Biochemist: The target is a DUF6898 domain-containing protein from Ferruginivarius sediminum: MREDRVIIEFLPQGRFVKVSAMDPQTLTEVTIVGDAARGEEQLKRAALNKLRYVLERDGGGRGPARGSGGGK

The starting antibody Fv, with heavy (HC) and light (LC) chains each numbered sequentially, is: VH: QVQLQESGPGLVKPSETLSLTCTVSGYSDILGAIWGWIRQPPGKGLEWIGSIYGSELINYNPSLKTRVTISVDTSKNQFSLKLSSVTAADTAVYYCARVLSEQFGDVDRRRGAFDIWGQGTMVTVSS VL: QSALTQPPSASGSPGQSVTISCTGTSSNIGGSNFVSWYQQHPGKAPKLMIYEVSKRLSGVPDRFSGSKSGNTASLTVSGLQAEDEADYYCSSYLGRLNFVFGGGTKLTVL

Modelled complex:
């Protein structure tokens, strides 16, 4: 996963914020809900960590630049 | 049931801006999906115009890039297309569409294809 | 001048099989898992039939099948029926929200 290409979106929901991380190569997206008081960098890192976990569990991405790599 | 409906003027004068809106019903998370605009000149094939995801990721067909703007209005559950400086070559049926999504809880896997399309709207560029 | 090349037309008789090709490069077909096929009847919006090379969308008859070999993707329509007469487009997702369509193939059922 190339973290510099991951799209991070923040959606405020009162005291909470919904944070999405989407890998444009594999078109895989994860969402977390965090406390709005935690600051954006901590929330971004949590979303990126979840995306990396999901991508590694599922055997890598599907897309032109990543190939069909499995399990890695 | 998710439905897409294109709207906007059917006739646009040369050199003006073509402006279309896609209204999304049955789906409230407009920033959470990938939306596209595709056009088809009469008797011709499909041409991808551009796509948008969230507020940050937008990409356009290189042949149109200097004239195209795609945007989202979350308050109206709509996304829009503007194409500036139109000519007769921009006469086409314009479609909005959504990328196929397989969502499992807080994980979404998109399948790189448009599964839901509007009915299309004809835009004619003529004096 | 589509980046994906399809034959302009194809034909077959009822009950036969027809294969429509979609030829590109290693970057848009050969190395891509995101190849799809659309059917379009006159005056209608395109309808997604096949995604991810070979997966049928729910409700699509199993006589529609997709495959890929090298830089060529193929749509095969077996047991050809009159309602299969339509235009067919291949498409590929190129990464970063970038899509491309083939030039289209008019399938005639004789």
């Amino acid at each position: 996963m190339r973290e510099d290409r991951v799209i991070i979106e923040f959606l405020p929901q009162g005291r909470f914020v919904k944070v999405s991380a989407m890998d444009p190569q594999t078109l895989t997206e994860v969402t977390i809900v965090g406390d709005a008081a935690r600051g954006e960098e901590q929330l971004k890192r949590a979303a990126l960590n979840k995306l990396r976990y999901v991508l590694e569990r599922d055997g890598g991405g599907r897309g032109p630049a990543r190939g069909s790599g499995g399990g890695k | 049931q998710v439905q897409l409906q294109e709207s906007g003027p059917g006739l646009v004068k040369p050199s003006e801006t073509l402006s279309l809106t896609c209204t999304v019903s049955g789906y409230s998370d407009i920033l959470g999906a990938i939306w596209g605009w595709i056009r088809q000149p009469p008797g011709k094939g499909l041409e991808w115009i551009g796509s948008i995801y969230g507020s940050e990721l937008i990409n356009y067909n290189p042949s149109l890039k200097t004239r195209v703007t795609i945007s989202v209005d979350t308050s109206k559950n709509q996304f829009s297309l503007k194409l500036s400086s139109v000519t007769a070559a921009d006469t086409a049926v314009y479609y909005c569409a959504r990328v196929l999504s397989e969502q499992f809880g807080d994980v979404d896997r998109r399948r790189g294809a448009f599964d839901i399309w509007g009915q299309g709207t004809m835009v004619t560029v003529s004096s | 001048q589509s980046a994906l090349t399809q034959p302009p037309s194809a034909s077959g008789s009822p009950g036969q099989s027809v294969t429509i090709s979609c030829t590109g490069t290693s970057s848009n077909i050969g190395g891509s898992n995101f190849v799809s096929w659309y059917q379009q009847h006159p005056g209608k919006a395109p309808k997604l039939m096949i995604y991810e090379v070979s997966k049928r969308l729910s409700g699509v008859p199993d006589r529609f099948s997709g495959s890929k070999s090298g830089n060529t993707a193929s749509l095969t329509v077996s047991g050809l029926q009159a309602e299969d007469e339509a235009d067919y487009y291949c498409s590929s997702y190129l990464g970063r929200l970038n899509f491309v369509f083939g030039g289209g193939t008019k399938l005639t059922v004789l």

Structural biologist: Every structure and outcome here comes from computation, not from measurement.

Biochemist: In CDR-H3, HC D108 makes a backbone hydrogen bond with target E29, putting two acids close together. What's HC D108R likely to do to binding?

Structural biologist: Likely enhance it, so this mutant becomes the incumbent. Arginine keeps the backbone bond and forms no new salt bridge, so the gain probably comes from relieving repulsion.

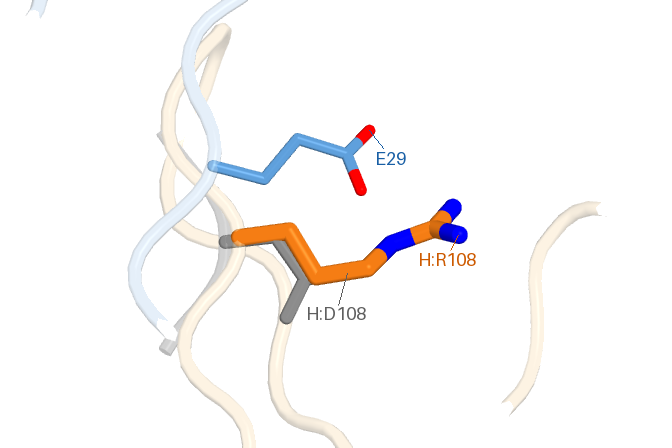
HC D108R beside target E29, with the old side chain gray, the new one orange and target residues blue. Dashes in these pictures mark polar contacts in a single prediction; the text follows the consensus of the predictions, so the two can differ.

Biochemist: HC G54 in CDR-H2 has no steady contact, while LC Y93 in CDR-L3 rests on target L27 and hydrogen-bonds to the target's P24 backbone. If the incumbent acquires HC G54P + LC Y93F, which way would binding move?

Structural biologist: Upward, the predictions say, and both swaps carry forward. Phenylalanine gives up the hydrogen bond but stays on target L27, and HC I34 replaces LC F34 against that leucine. Proline makes no lasting contact but may stiffen its loop. Neither swap can be credited alone.

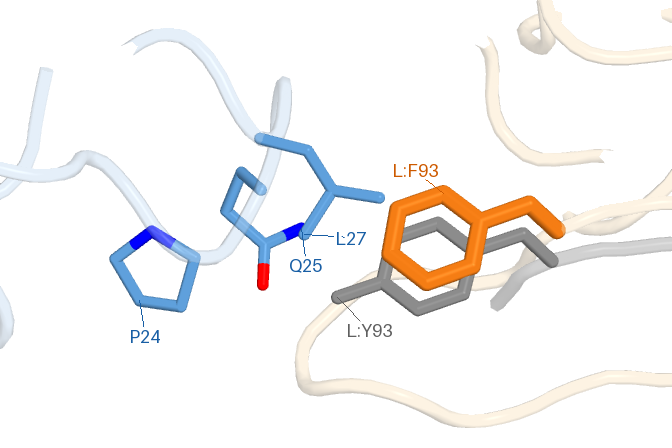
LC Y93F with target P24, Q25 and L27.

Biochemist: HC Y53 touches target M22 and hydrogen-bonds to target E29. LC R96 lies against target R5 and P24, bonding to the latter's backbone. Would HC Y53F + LC R96D make the binder better?

Structural biologist: Probably, yes, and this is the new incumbent. HC F53 loses the hydrogen bond but covers target I7 and M22. LC D96 keeps the backbone bond, salt-bridges target R5 and hydrogen-bonds to target Q25. Turning repulsion into attraction plausibly helps, though the swaps came together.

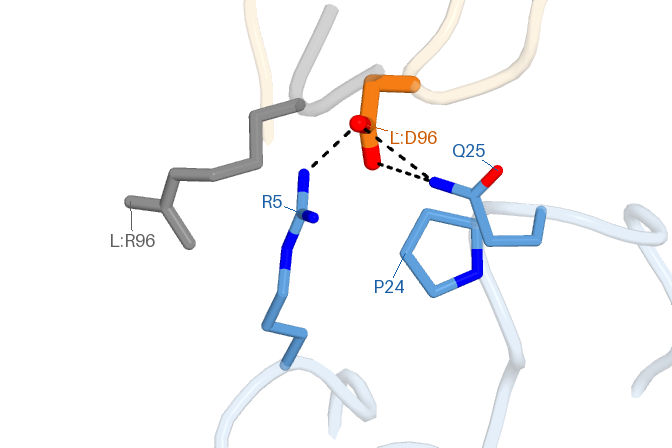
LC R96D with target R5, P24 and Q25.

Biochemist: HC F104 in CDR-H3 leans on target K72, and LC L94 grazes target Q25 and R62. Is HC F104Y + LC L94I a stronger binder than the incumbent, or a weaker one?

Structural biologist: Neither; predicted binding is equivalent, so the incumbent stays. Tyrosine loses the lysine contact, while isoleucine gains a backbone hydrogen bond to target R62. Both changes may be minor, or they may cancel.

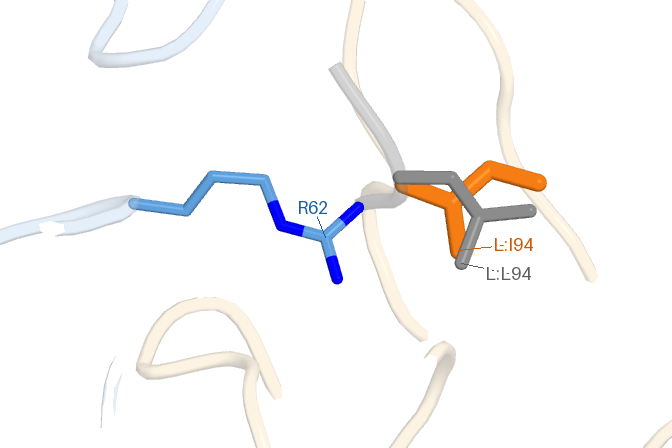
LC L94I with target R62.

Biochemist: What's HC F104Q likely to do, replacing that ring on target K72 with an amide?

Structural biologist: Likely nothing, and it isn't kept. Glutamine finds no steady partner. Target K72 ends a glycine-rich, presumably mobile tail, so touching it may be worth little.

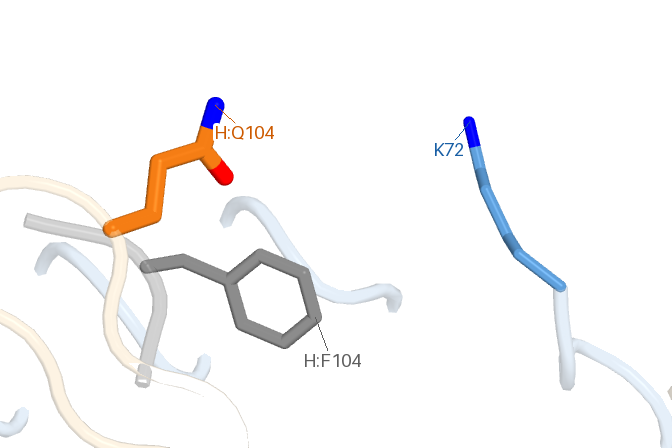
HC F104Q with target K72.

Biochemist: HC R108 bonds to the target's E29 backbone. HC R110 salt-bridges that glutamate and holds target L27 through both packing and a backbone bond. Where would HC R108L + HC R110F send binding?

Structural biologist: Sharply downward, most likely. The backbone bonds and leucine packing survive, but the salt bridge goes. Stripping two positive charges from around an acid is a plausible cause, with the blame hard to divide.

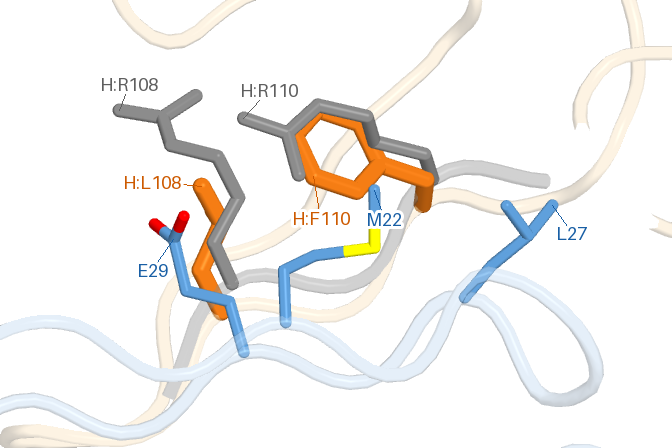
HC R108L + HC R110F with target M22, L27 and E29.

Biochemist: LC G95 only brushes target P24, Q25 and R62. Would LC G95D improve the binder?

Structural biologist: Probably not; it looks far worse. Aspartate gains a backbone hydrogen bond to target R5, but the pose shifts, separating HC F53 from target M22 and HC E56 from target I7. The loop may need glycine's small size or unusual backbone freedom.

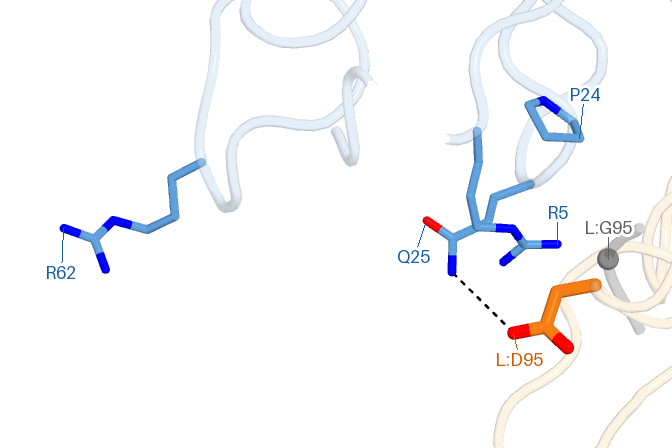
LC G95D with target R5, P24, Q25 and R62.

Biochemist: HC D106 pairs backbones with target T31 and salt-bridges target K50, while HC R110 holds target L27 and E29. Stronger or weaker with HC D106G + HC R110L?

Structural biologist: Much weaker, by prediction. No reliable pose emerges, so I can't describe new contacts. Both side chains that made those salt bridges are gone, and glycine may also loosen the loop's pairing with the target strand.

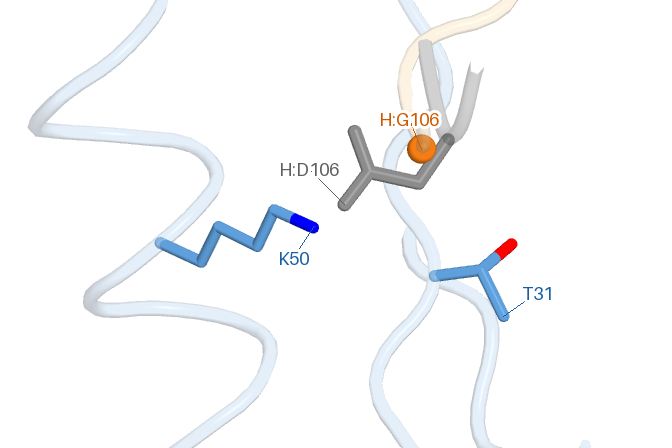
HC D106G with target T31 and K50.

Biochemist: LC N33 in CDR-L1 hydrogen-bonds to the backbone of target R62 and P64 and nestles against target G63 and P64. LC G95 lightly touches target P24, Q25 and R62. What's LC N33V + LC G95Q likely to do?

Structural biologist: Likely diminish binding greatly. The pose shifts, valine holds nothing steadily, and glutamine just skims target Q25. Valine lacks asparagine's hydrogen-bonding amide, but losing the glycine could be enough, given the aspartate mutant.

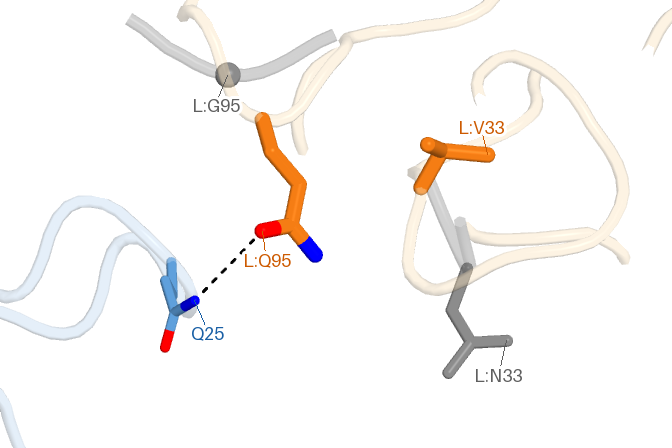
LC N33V + LC G95Q with target Q25.

Biochemist: HC F53 covers target I7 and M22, and HC R108 pairs with the target's E29 backbone. Which way would binding move with HC F53V + HC R108K?

Structural biologist: Downward, most likely. Lysine preserves the charge and backbone bond, whereas valine hardly reaches target M22 and leaves target I7. I suspect the lost hydrophobic cover, though neither swap appears alone.

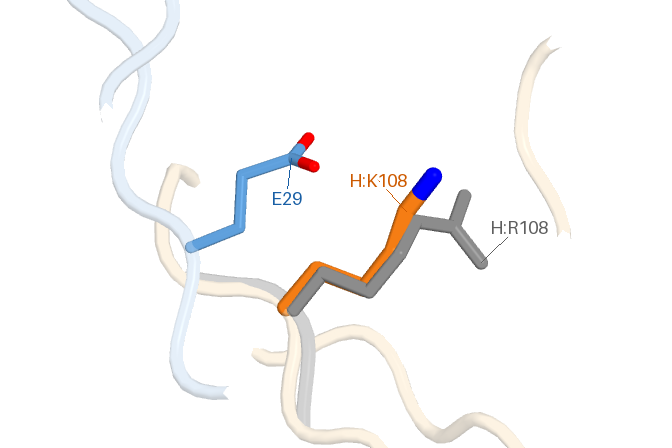
HC R108K with target E29.

Biochemist: HC G112 in CDR-H3 grazes target L27, as LC G95 does target P24, Q25 and R62. Would HC G112M + LC G95E make a better binder?

Structural biologist: Probably not; it looks much worse, with no trustworthy pose. Long side chains may not fit where these glycines sit. Since LC G95 is replaced again, this says little about the methionine itself.

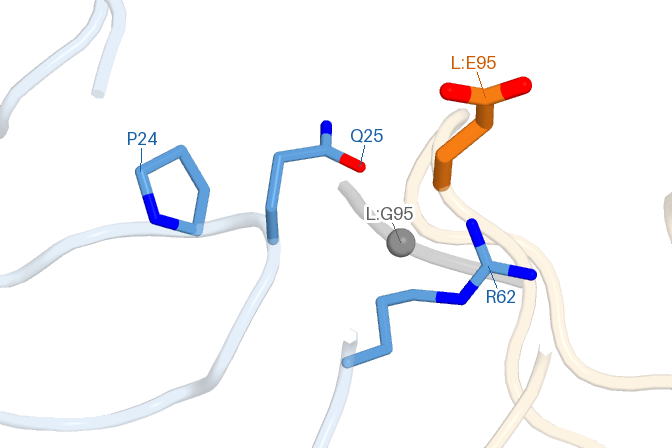
LC G95E with target P24, Q25 and R62.

Biochemist: LC G31 in CDR-L1 makes only glancing contact with target R62. Is LC G31N stronger or weaker?

Structural biologist: Neither, as modelled, so the incumbent stands. Asparagine touches the arginine just as faintly. This glycine apparently has room for a side chain that adds little.

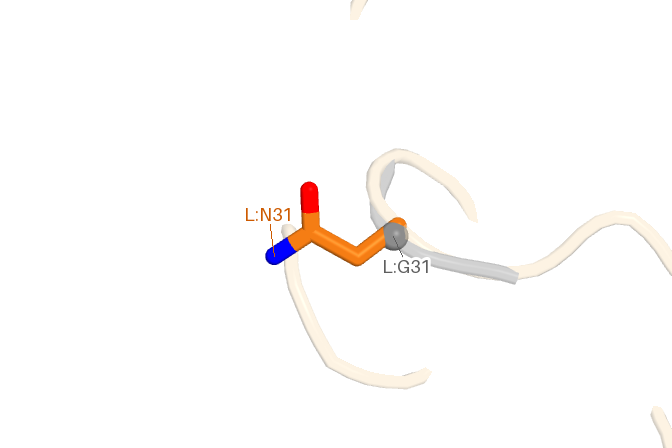
LC G31N, with no target residue close enough to draw.

Biochemist: Nearby, LC N28 also just brushes target R62. What's LC N28R likely to do to binding?

Structural biologist: Likely diminish it. The new arginine has no steady contact, and LC S27 and LC N33 lose their backbone bonds to target R62. It may repel that arginine or reshape CDR-L1, so even a peripheral residue can matter through its neighbors.

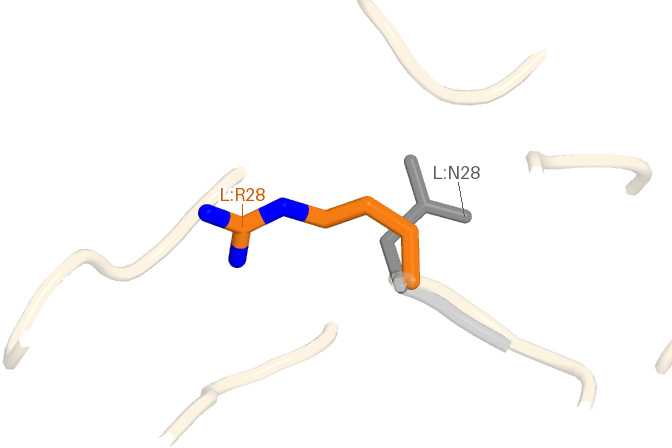
LC N28R, with no target residue near enough to show.

Biochemist: Back to HC F104, resting on target K72. Where would binding go with HC F104Y alone?

Structural biologist: Probably nowhere; it stays flat, and the swap is dropped. The lysine contact disappears again at no apparent cost, suggesting that LC L94I wasn't hiding a penalty earlier.

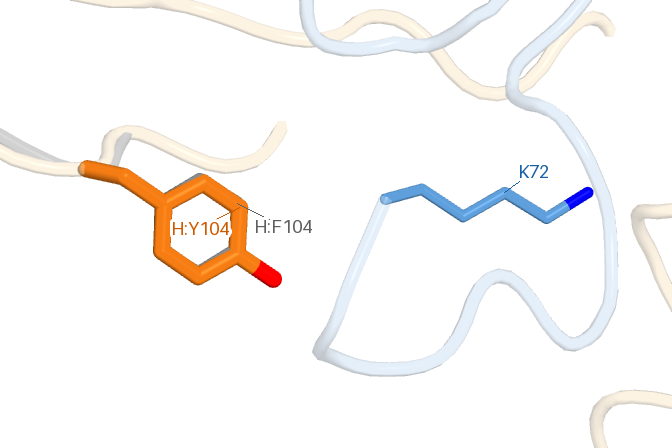
HC F104Y with target K72.

Biochemist: LC F34 in CDR-L1 lies against target T26, R62 and G63, while LC L97 in CDR-L3 skims target P24 and L27. Would LC F34R + LC L97W be an improvement?

Structural biologist: Probably not; it looks far worse. Tryptophan reaches target I7, M22 and P24, and arginine bonds to the target's T26 backbone. But the pose shifts, and the LC 34 contacts with target R62 and G63 vanish. Added bulk, or positive charge near target R62, may displace the binder.

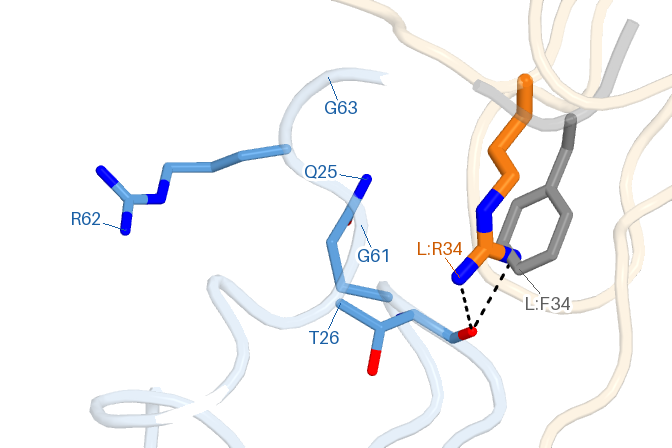
LC F34R with target Q25, T26, G61, R62 and G63.

Biochemist: HC R110 holds target L27 and salt-bridges target E29. LC D96 salt-bridges target R5 and bonds to target P24 and Q25. Stronger or weaker with HC R110L + LC D96R?

Structural biologist: Predicted to be far weaker, without a dependable pose. One swap removes a charge partner, and the other restores arginine beside target R5. Both probably contribute.

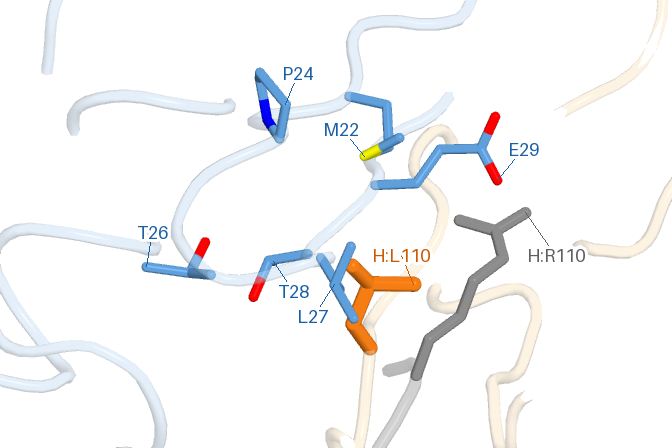
HC R110L with target M22, P24, T26, L27, T28 and E29.

Biochemist: HC D106 binds target T31 and K50. HC R109 salt-bridges target D58, sits near target R57, and hydrogen-bonds to target T28 and the K72 backbone. What's HC D106A + HC R109D likely to do?

Structural biologist: Likely diminish binding a great deal. The bonds to target T31 and T28 persist, and HC D109 salt-bridges target R62. However, both original bridges go, and LC S27 and LC N33 release target R62. One new ion pair apparently can't repay those losses.

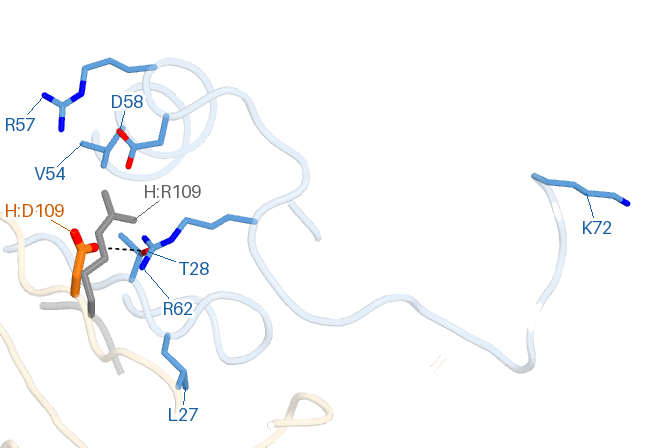
HC R109D with target L27, T28, V54, R57, D58, R62 and K72.

Biochemist: Which design comes out best overall?

Structural biologist: The one carrying HC Y53F + HC G54P + HC D108R + LC Y93F + LC R96D. It is predicted to bind far better than the start, with a confidently modelled interface: VH: QVQLQESGPGLVKPSETLSLTCTVSGYSDILGAIWGWIRQPPGKGLEWIGSIFPSELINYNPSLKTRVTISVDTSKNQFSLKLSSVTAADTAVYYCARVLSEQFGDVRRRRGAFDIWGQGTMVTVSS VL: QSALTQPPSASGSPGQSVTISCTGTSSNIGGSNFVSWYQQHPGKAPKLMIYEVSKRLSGVPDRFSGSKSGNTASLTVSGLQAEDEADYYCSSFLGDLNFVFGGGTKLTVL

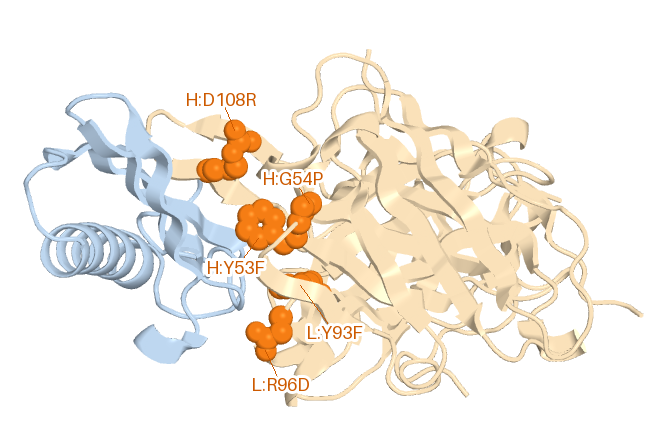
The final complex, with the target pale blue, the binder pale orange and side chains differing from the start as orange spheres.

Biochemist: So what does this target want from a binder?

Structural biologist: The predictions favor CDR-H3 pairing backbones with target L27, E29 and T31, supported by matched charges. That means aspartate at HC 106 for target K50, arginine at HC 109 for target D58, arginine at HC 110 for target E29, and arginine over aspartate at HC 108. Aspartate at LC 96 suits target R5.

They also favor phenylalanine at HC 53 over target I7 and M22, at LC 93 on target L27, and at LC 34 against target T26, R62 and G63, with LC N33 hydrogen-bonding to the target's tail. Much of this rests on paired swaps, so individual contributions remain uncertain.

HC 104 and LC 31 look tolerant of the swaps tried. The predictions argue against an acid beside target E29, arginine at LC 28, replacing LC G95, and giving up established salt bridges or disturbing the pose for new contacts.